# Mutating a minibinder against a clostridial core-binding domain protein

The target is a core-binding (CB) domain-containing protein from Clostridia, and the sequence used here may be just one domain of it.

Target sequence: MAQKTNYTKNGNEYYRVTATIGRDSEGKLIRKEFYGKGKKEAEAKRDEYLNGIKNGLNIDFKDVILGELMRTWLFEVVKVSRKPSTFARYEGLYRNYIKDSELYGLKISLIKSIQIQRYYNKLYQEGKSSKTIKTLNKFLKTFFNYAVD

The 93-residue minibinder starts as: GRLLRILMKRQARDIYEYYVEQVNPAFQREQERILDLADRDFDAFIRAYARFADDVERNPARYLRMKDGEPSPANLELIAIMRRSADQKAQFQ

Predicted complex (target, then binder):
């Protein structure tokens, strides 16, 4: 079938496809919509999105990186077991100092204290206060203590 | 440690949810039973997930939504991902 478009919004014609991407908290299926000027573009957007998620499902547990394990700790442990203000503070530290840092991609099984100290030294040279670095260090110690236990 | 166990349980859940349109109610029941086990006895969870992955591979019609009696490419992807995940979890017993 050579259908060019199958969806119209505000006078513009598109091709719409959908994908099921999980379940909400009530068990209902969650669907995501993808649009293109035609079928091929819409399906390409959908397929790119799904392939990105699928690649994440093939995580080798010996290759787990600090950034992903810390995100798991924040959202599966801290968020559900600690005060909302504690989660907000920890999430802010993660976002500001871990997510875009050279620490993010370190394999958890291979991390050495000298890598962490080098990062602190870099932050100090960039003008961060010793108070900020102490706060980050306490945060990282809390995470590592949990991850080891 | 504890966090790695939480990640392993989450991955098993995420695999099910990603492939939710590929599986039937029998799959859902076994998945739920096995995830509940993770909170009580993690080693038993790992063993049960490995048996489940094997059972899905040997008996896809029992657990998977199939067209024309044959596994689809998406069915085969799910089978492969579950087997890899089960094997990797077993390394941590």
């Amino acid at each position: 079938m050579a259908q060019k478009t199958n969806y119209t919004k505000n006078g513009n014609e598109y091709y719409r496809v959908t994908a099921t991407i999980g379940r909400d908290s009530e068990g209902k299926l969650i669907r995501k919509e993808f649009y293109g000027k035609g079928k091929k573009e819409a399906e390409a957007k959908r397929d790119e999105y799904l392939n990105g998620i699928k690649n994440g499902l093939n995580i080798d547990f010996k290759d787990v990186i600090l950034g992903e394990l810390m995100r798991t700790w924040l959202f599966e442990v801290v968020k559900v077991s600690r005060k909302p203000s504690t989660f907000a503070r920890y999430e802010g530290l993660y976002r500001n100092y871990i997510k875009d840092s050279e620490l993010y991609g370190l394999k958890i099984s291979l991390i050495k204290s000298i890598q962490i100290q080098r990062y602190y030294n870099k932050l100090y040279q960039e003008g961060k206060s010793s108070k900020t670095i102490k706060t980050l260090n306490k945060f990282l110690k809390t995470f590592f203590n949990y991850a080891v236990d | 440690g504890r966090l790695l166990r939480i990640l392993m349980k989450r991955q098993a859940r995420d695999i099910y949810e990603y492939y939710v349109e590929q599986v039937n109610p029998a799959f859902q029941r076994e998945q739920e039973r096995i995830l509940d086990l993770a909170d009580r006895d993690f080693d038993a969870f790992i063993r049960a997930y490995a048996r489940f992955a094997d059972d899905v591979e040997r008996n896809p019609a029992r657990y998977l939504r199939m067209k024309d009696g044959e596994p689809s490419p998406a069915n085969l992807e799910l089978i492969a991902i579950m087997r890899r995940s089960a094997d990797q979890k077993a390394q941590f017993q």

The target's site is mostly helical. It runs from strand residues around Thr20, across a stretch from Leu50 to Phe61, to a largely hydrophobic patch around Leu69, Trp73 and Tyr146. The binder lays helix 1 along this surface, with support from helix 4.

All structures and binding effects described here are computed, and none has been measured. Each mutant is made from, and compared with, the best design so far, called the reference.

## Arg2His, Ile6Asn, Val20Ile and Arg84Leu

Predicted binding strength for this mutant is far lower than for the starting design. Originally, Arg2 forms a salt bridge with target Asp149, Ile6 and Val20 rest against target Glu76 and Thr20, and Arg84 grazes target Asn58. The mutant cannot be placed reliably on the target, so no single mutation can be blamed.

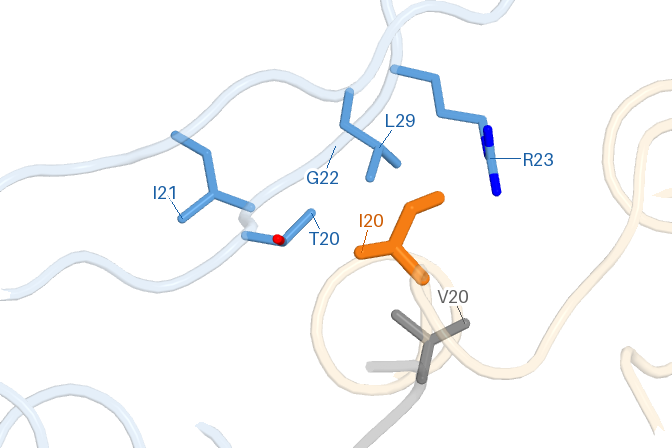
Val20Ile near target Thr20, Arg23 and Leu29, with the old side chain gray, the new one orange and target residues blue. Only one of the repeated predictions is pictured each time, with dashes for its possible hydrogen bonds; a bond that most other predictions lack is treated as absent in the text.

## Arg2Trp

Modelled in complex with the target, the Arg2Trp mutant seems no different as a binder. Tryptophan gives up the salt bridge to target Asp149 but stays against target Tyr146, whose backbone now hydrogen-bonds to that of binder residues 2 and 3. The salt bridge may be dispensable, or these bonds may compensate.

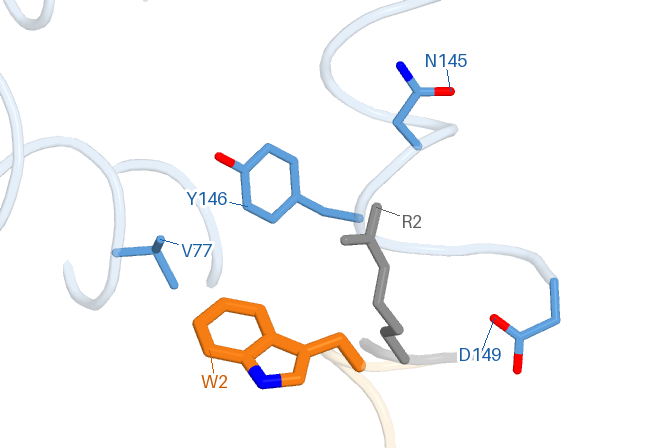
Arg2Trp beside target Tyr146 and Asp149.

## Tyr18Phe

Carrying Tyr18Phe, the binder is expected to bind about as well as the reference. Either ring lies against target Leu50, Ile53, Lys54 and Leu57, which suggests that the hydroxyl adds little on this mostly nonpolar surface. The starting design remains the reference.

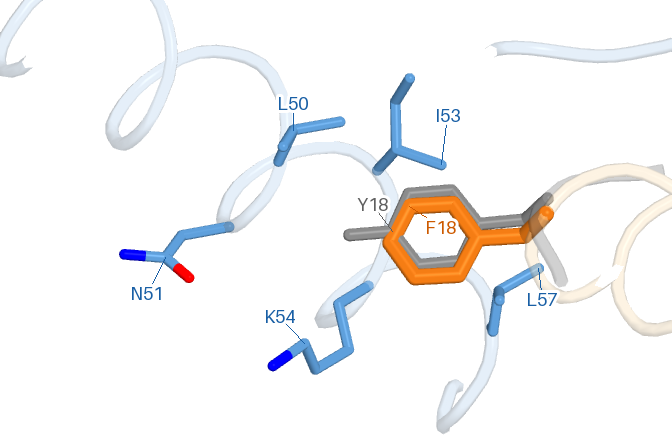
Tyr18Phe among target Leu50, Ile53, Lys54 and Leu57.

## Met8Leu, Gln11Ala, Asp14Arg and Glu21Ser

Computed binding for this combination falls far below that of the reference. Beforehand, Met8 and Gln11 touch target Phe61, Gln11 hydrogen-bonds to the backbone of target Leu57, Asp14 brushes that leucine, and Glu21 hydrogen-bonds to target Thr20. Alanine cannot make the glutamine's bond, but with no dependable model of the complex, the cause stays open.

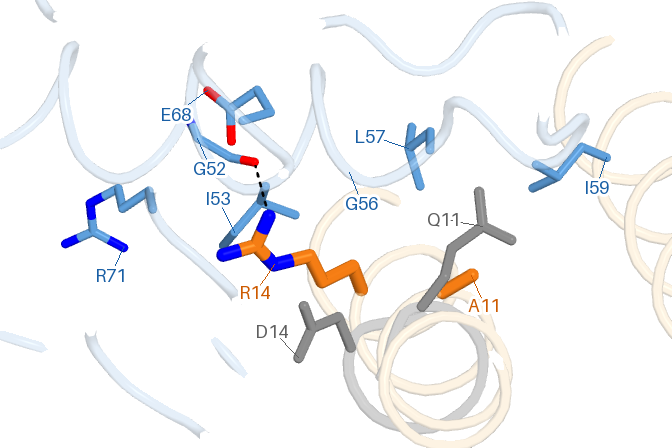
Asp14Arg and Gln11Ala near target Ile53, Leu57 and Ile59.

## Tyr18Phe and Gln88Ser

In the modelled complex, this double mutant appears to be a stronger binder, and it becomes the reference. Phe18 keeps the tyrosine's contacts. On helix 4, Gln88 simply leans on target Phe61, whereas Ser88 also hydrogen-bonds to that residue's backbone and to target Asp60. Since Tyr18Phe alone is neutral, serine is the likelier source of the gain, perhaps because its short side chain puts a hydroxyl close to the target's main chain.

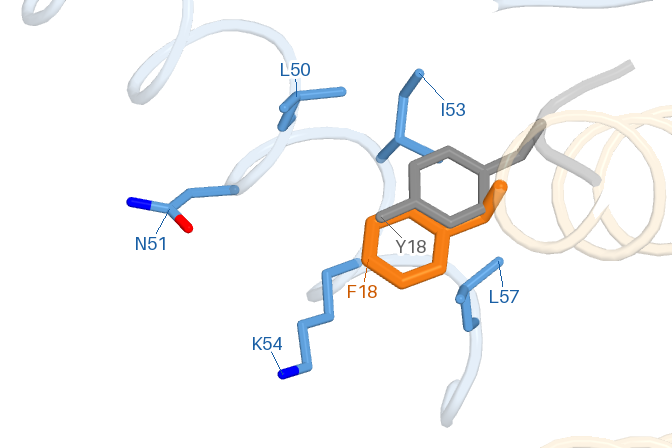
Tyr18Phe with target Leu50, Ile53, Lys54 and Leu57.

## Gln11Asn

With Gln11Asn, the binder is predicted to bind more strongly, and the mutation is carried forward. Glutamine hydrogen-bonds to the backbone of target Leu57 and Ile59. Asparagine keeps the first bond and nestles against target Ile59 and Phe61. Binder Leu7 also reaches target Ile59, and binder Ile6 and Arg13 engage target Glu76, so losing one methylene may let helix 1 settle better.

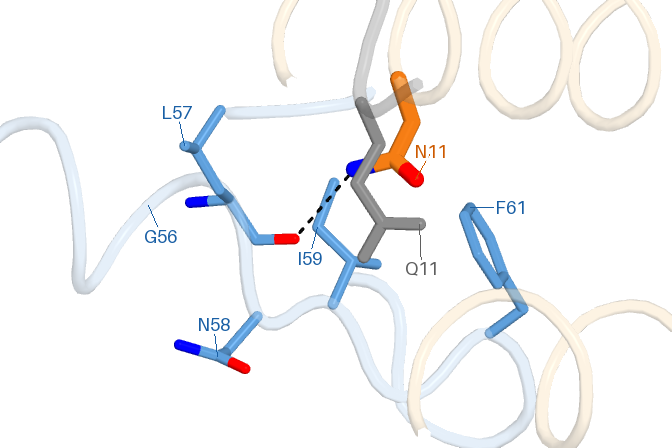
Gln11Asn beside target Leu57, Ile59 and Phe61.

## Glu21Lys and Phe92Gln

Predicted affinity for this pair is level with the reference. Lys21 loses the glutamate's hydrogen bond to target Thr20 and its salt bridge to target Arg31. Gln92 stays on target Phe61 but lets go of target Lys62. These contacts at the interface's edges apparently count for little.

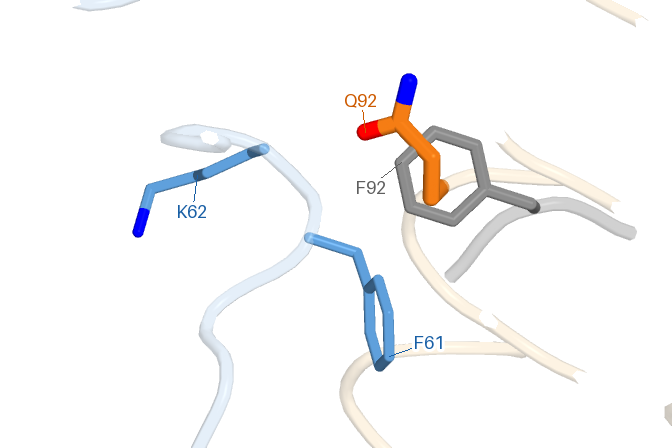
Phe92Gln next to target Phe61 and Lys62.

## Glu21Gln

The Glu21Gln mutant, modelled on the target, looks neither stronger nor weaker. Glutamine still touches target Thr20, without the hydrogen bond or the salt bridge to target Arg31. Again, position 21 seems not to need a negative charge.

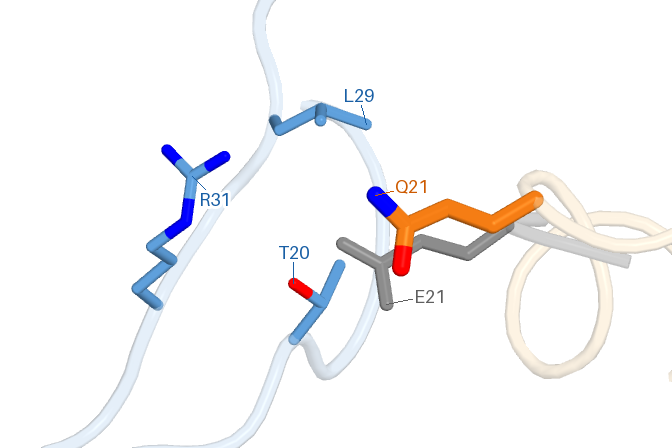
Glu21Gln near target Thr20, Leu29 and Arg31.

## Arg2Ala, Leu7Tyr, Asn11Asp and Asp14Ala

Carrying these four mutations, the binder is expected to be far weaker than the reference. Ala2 nearly loses target Tyr146, while position 14 stays marginal. Tyr7 trades target Ile59 for Glu68 and Leu69, and Asp11 shifts its hydrogen bond from the backbone of target Leu57 to that of Asn58. A larger ring may crowd the interface, and a carboxylate cannot donate hydrogen bonds as an amide does, but neither effect is isolated.

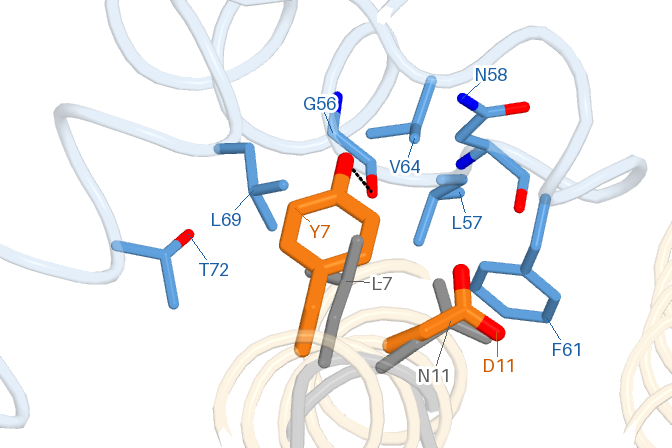
Leu7Tyr and Asn11Asp with target Leu57, Asn58, Phe61 and Leu69.

## Met8Ala, Phe18Tyr, Val20Phe and Ser88Gln

Binding strength for this mutant is computed to be lower than for the reference. Val20 sits against target Arg23 and Leu29, whereas Phe20 only skims the arginine, and Tyr18 loses target Leu50. Ala8 and Gln88 both still touch target Phe61, though binder Asn11 no longer does. Removing Ser88 may contribute, although glutamine keeps the backbone hydrogen bond here.

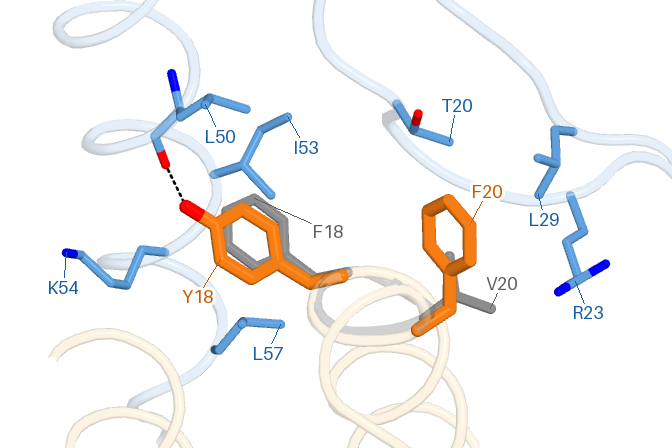
Phe18Tyr and Val20Phe near target Arg23, Leu29, Leu50 and Leu57.

## Asp14Phe

Modelled with the target, the Asp14Phe mutant seems a weaker binder. Aspartate hardly reaches target Leu57, while phenylalanine gains a contact with target Ile53. However, binder Leu3, Ile6 and Leu7 lose target Thr72, Glu76 and Ile59, respectively. The ring may shift helix 1 at a cost that the new contacts do not repay.

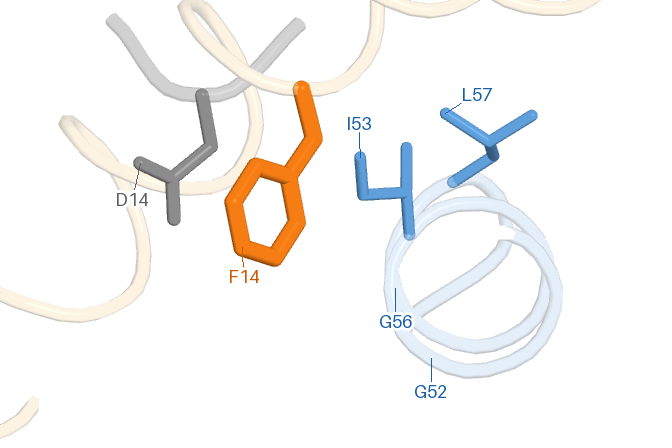
Asp14Phe beside target Ile53, Gly56 and Leu57.

## Leu3Val, Ile15Trp, Phe18Leu and Phe92Leu

With this set of mutations, the binder is predicted to bind far more weakly. Val3 no longer reaches target Tyr146, Leu18 loses target Leu50 and Leu57, and Leu92 loses target Lys62. Trp15 stays on target Leu57, gaining no partner for its bulk. Thinner hydrophobic packing in several places is a plausible explanation, though the contributions cannot be separated.

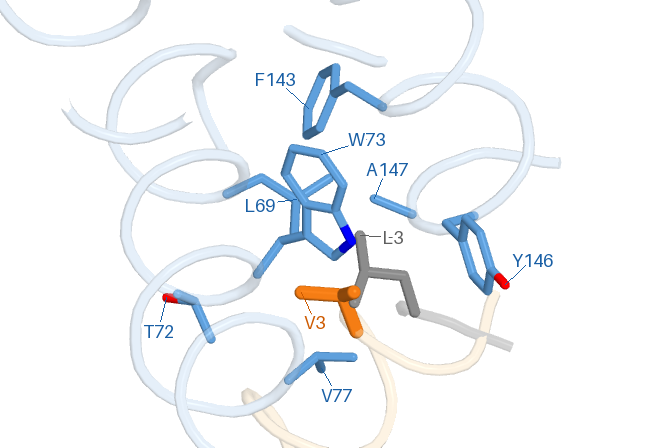
Leu3Val among target Leu69, Trp73, Tyr146 and Ala147.

## Val20Lys and Ile81Lys

Predicted binding for the double lysine mutant is far below that of the reference. Val20 rests on target Arg23 and Leu29, but Lys20 finds no lasting partner. Ile81 covers target Leu57 and Asn58, while Lys81 only hydrogen-bonds to the asparagine. Both mutations exchange nonpolar packing for charge, and target Arg23 may also repel Lys20.

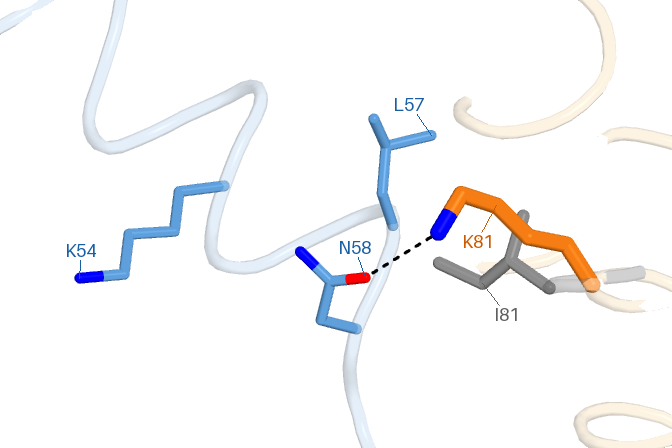
Ile81Lys near target Lys54, Leu57 and Asn58.

## Arg2Tyr, Ile6Trp, Gln31Met and Lys89Met

This mutant, modelled in the complex, appears to bind more strongly, and all four mutations pass into the reference. Trp6 keeps the isoleucine's contacts with target Thr72 and Glu76 and extends to target Val77. Tyr2 lies against target Tyr146, which forms backbone hydrogen bonds with binder residues 2 and 3. Met89, like the lysine, touches target Phe61. Position 31 on helix 2 stays off the target, although neighbouring Glu32 gains a salt bridge to target Arg23. Broader hydrophobic coverage may explain the gain.

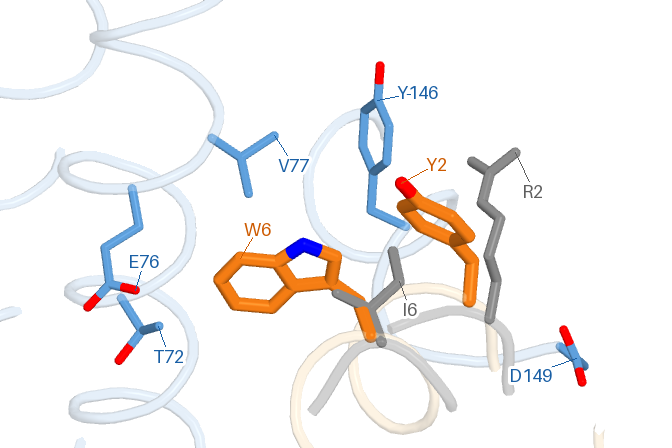
Ile6Trp and Arg2Tyr with target Thr72, Glu76, Val77 and Tyr146.

## Tyr2Arg

Carrying the reversion Tyr2Arg, the binder is expected to match the reference, which keeps its tyrosine. Arginine preserves both the packing and the backbone hydrogen bond with target Tyr146. The preceding gain therefore probably comes from one or more of Trp6, Met31 and Met89.

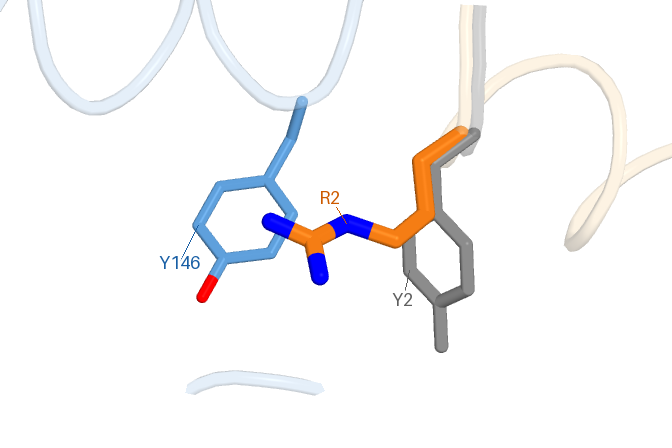
Tyr2Arg beside target Tyr146.

## Met8Leu and Ser88Ile

Computed affinity for this pair is far lower than for the reference. Both positions lose target Phe61: Leu8 makes no stable contact, and Ile88 lies on target Asn58 instead. The serine's hydrogen bonds to target Asp60 and the Phe61 backbone disappear, and binder Asn11 switches its bonding from target Leu57 to Asn58. The branched side chains may fit poorly here, and either could be responsible.

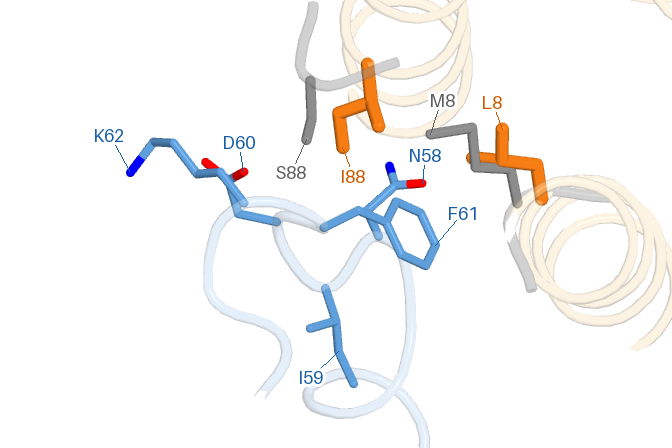
Ser88Ile and Met8Leu around target Asn58, Asp60 and Phe61.

## Glu77Met

The Glu77Met mutant is modelled as a far weaker binder. Glu77, on helix 4, forms a salt bridge with target Lys54, whereas methionine finds no steady partner. Binder Phe18, Glu32 and Ile81 also lose contacts with target Ile21, Arg23 and Leu57, respectively. As this is a single mutation, it suggests that the charge pair helps hold the wider interface in register.

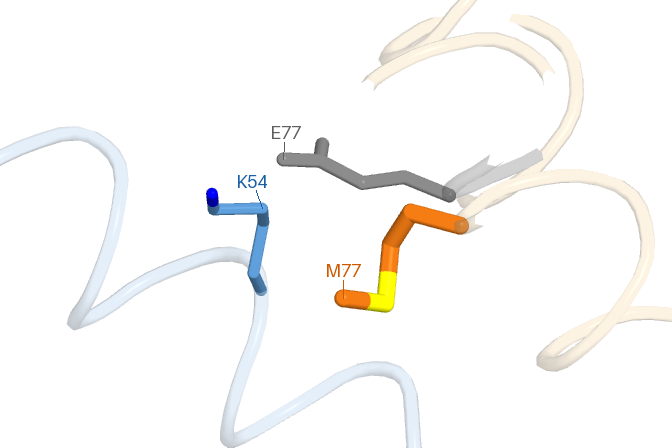
Glu77Met next to target Lys54.

## The design with Arg2Tyr, Ile6Trp, Gln11Asn, Tyr18Phe, Gln31Met, Gln88Ser and Lys89Met

The best design overall carries these seven mutations. It is predicted to bind far better than the start, with a confidently modelled interface.

Final sequence: GYLLRWLMKRNARDIYEFYVEQVNPAFQREMERILDLADRDFDAFIRAYARFADDVERNPARYLRMKDGEPSPANLELIAIMRRSADSMAQFQ

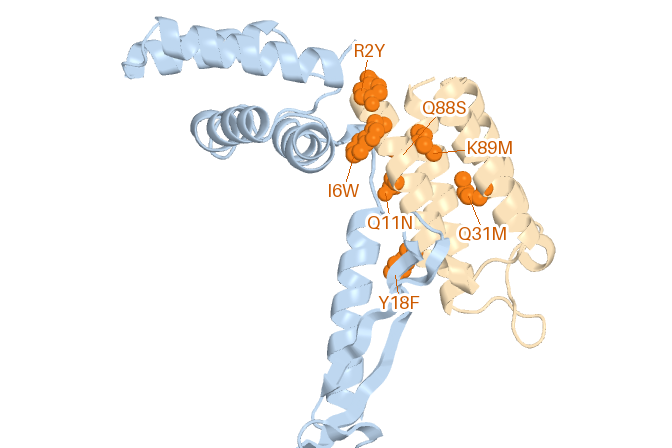
The whole final complex, with the target pale blue, the binder pale orange and side chains that differ from the start as orange spheres.

## What this target wants from a binder

The predictions favor a continuous hydrophobic face on helix 1. Leu3 fills the patch around target Trp73 and Tyr146, Trp6 reaches target Val77, and Leu4, Leu7 and Met8 gather around target Phe61. Further along, Ile15 and an aromatic ring at position 18 cover target Leu57 and its neighbours, and Val20 meets target Arg23. From helix 4, Ile81 and Met89 add nonpolar cover over target Leu57 and Phe61.

They also favor a few well-placed polar groups on the binder: a short amide at 11 and a small hydroxyl at 88 to bond with the target's backbone, and glutamate at 77 opposite target Lys54. Positions 2 and 21 are more forgiving, the former accepting arginine, tryptophan or tyrosine and the latter glutamate, glutamine or lysine.

The clearest things to avoid are removing the acid at 77 and putting a bulky ring at 14. With less certainty, since these appear only in combinations, the predictions also argue against smaller side chains at 3 and 18, tyrosine at 7, aspartate at 11, lysines at 20 and 81, and branched replacements at 8 and 88.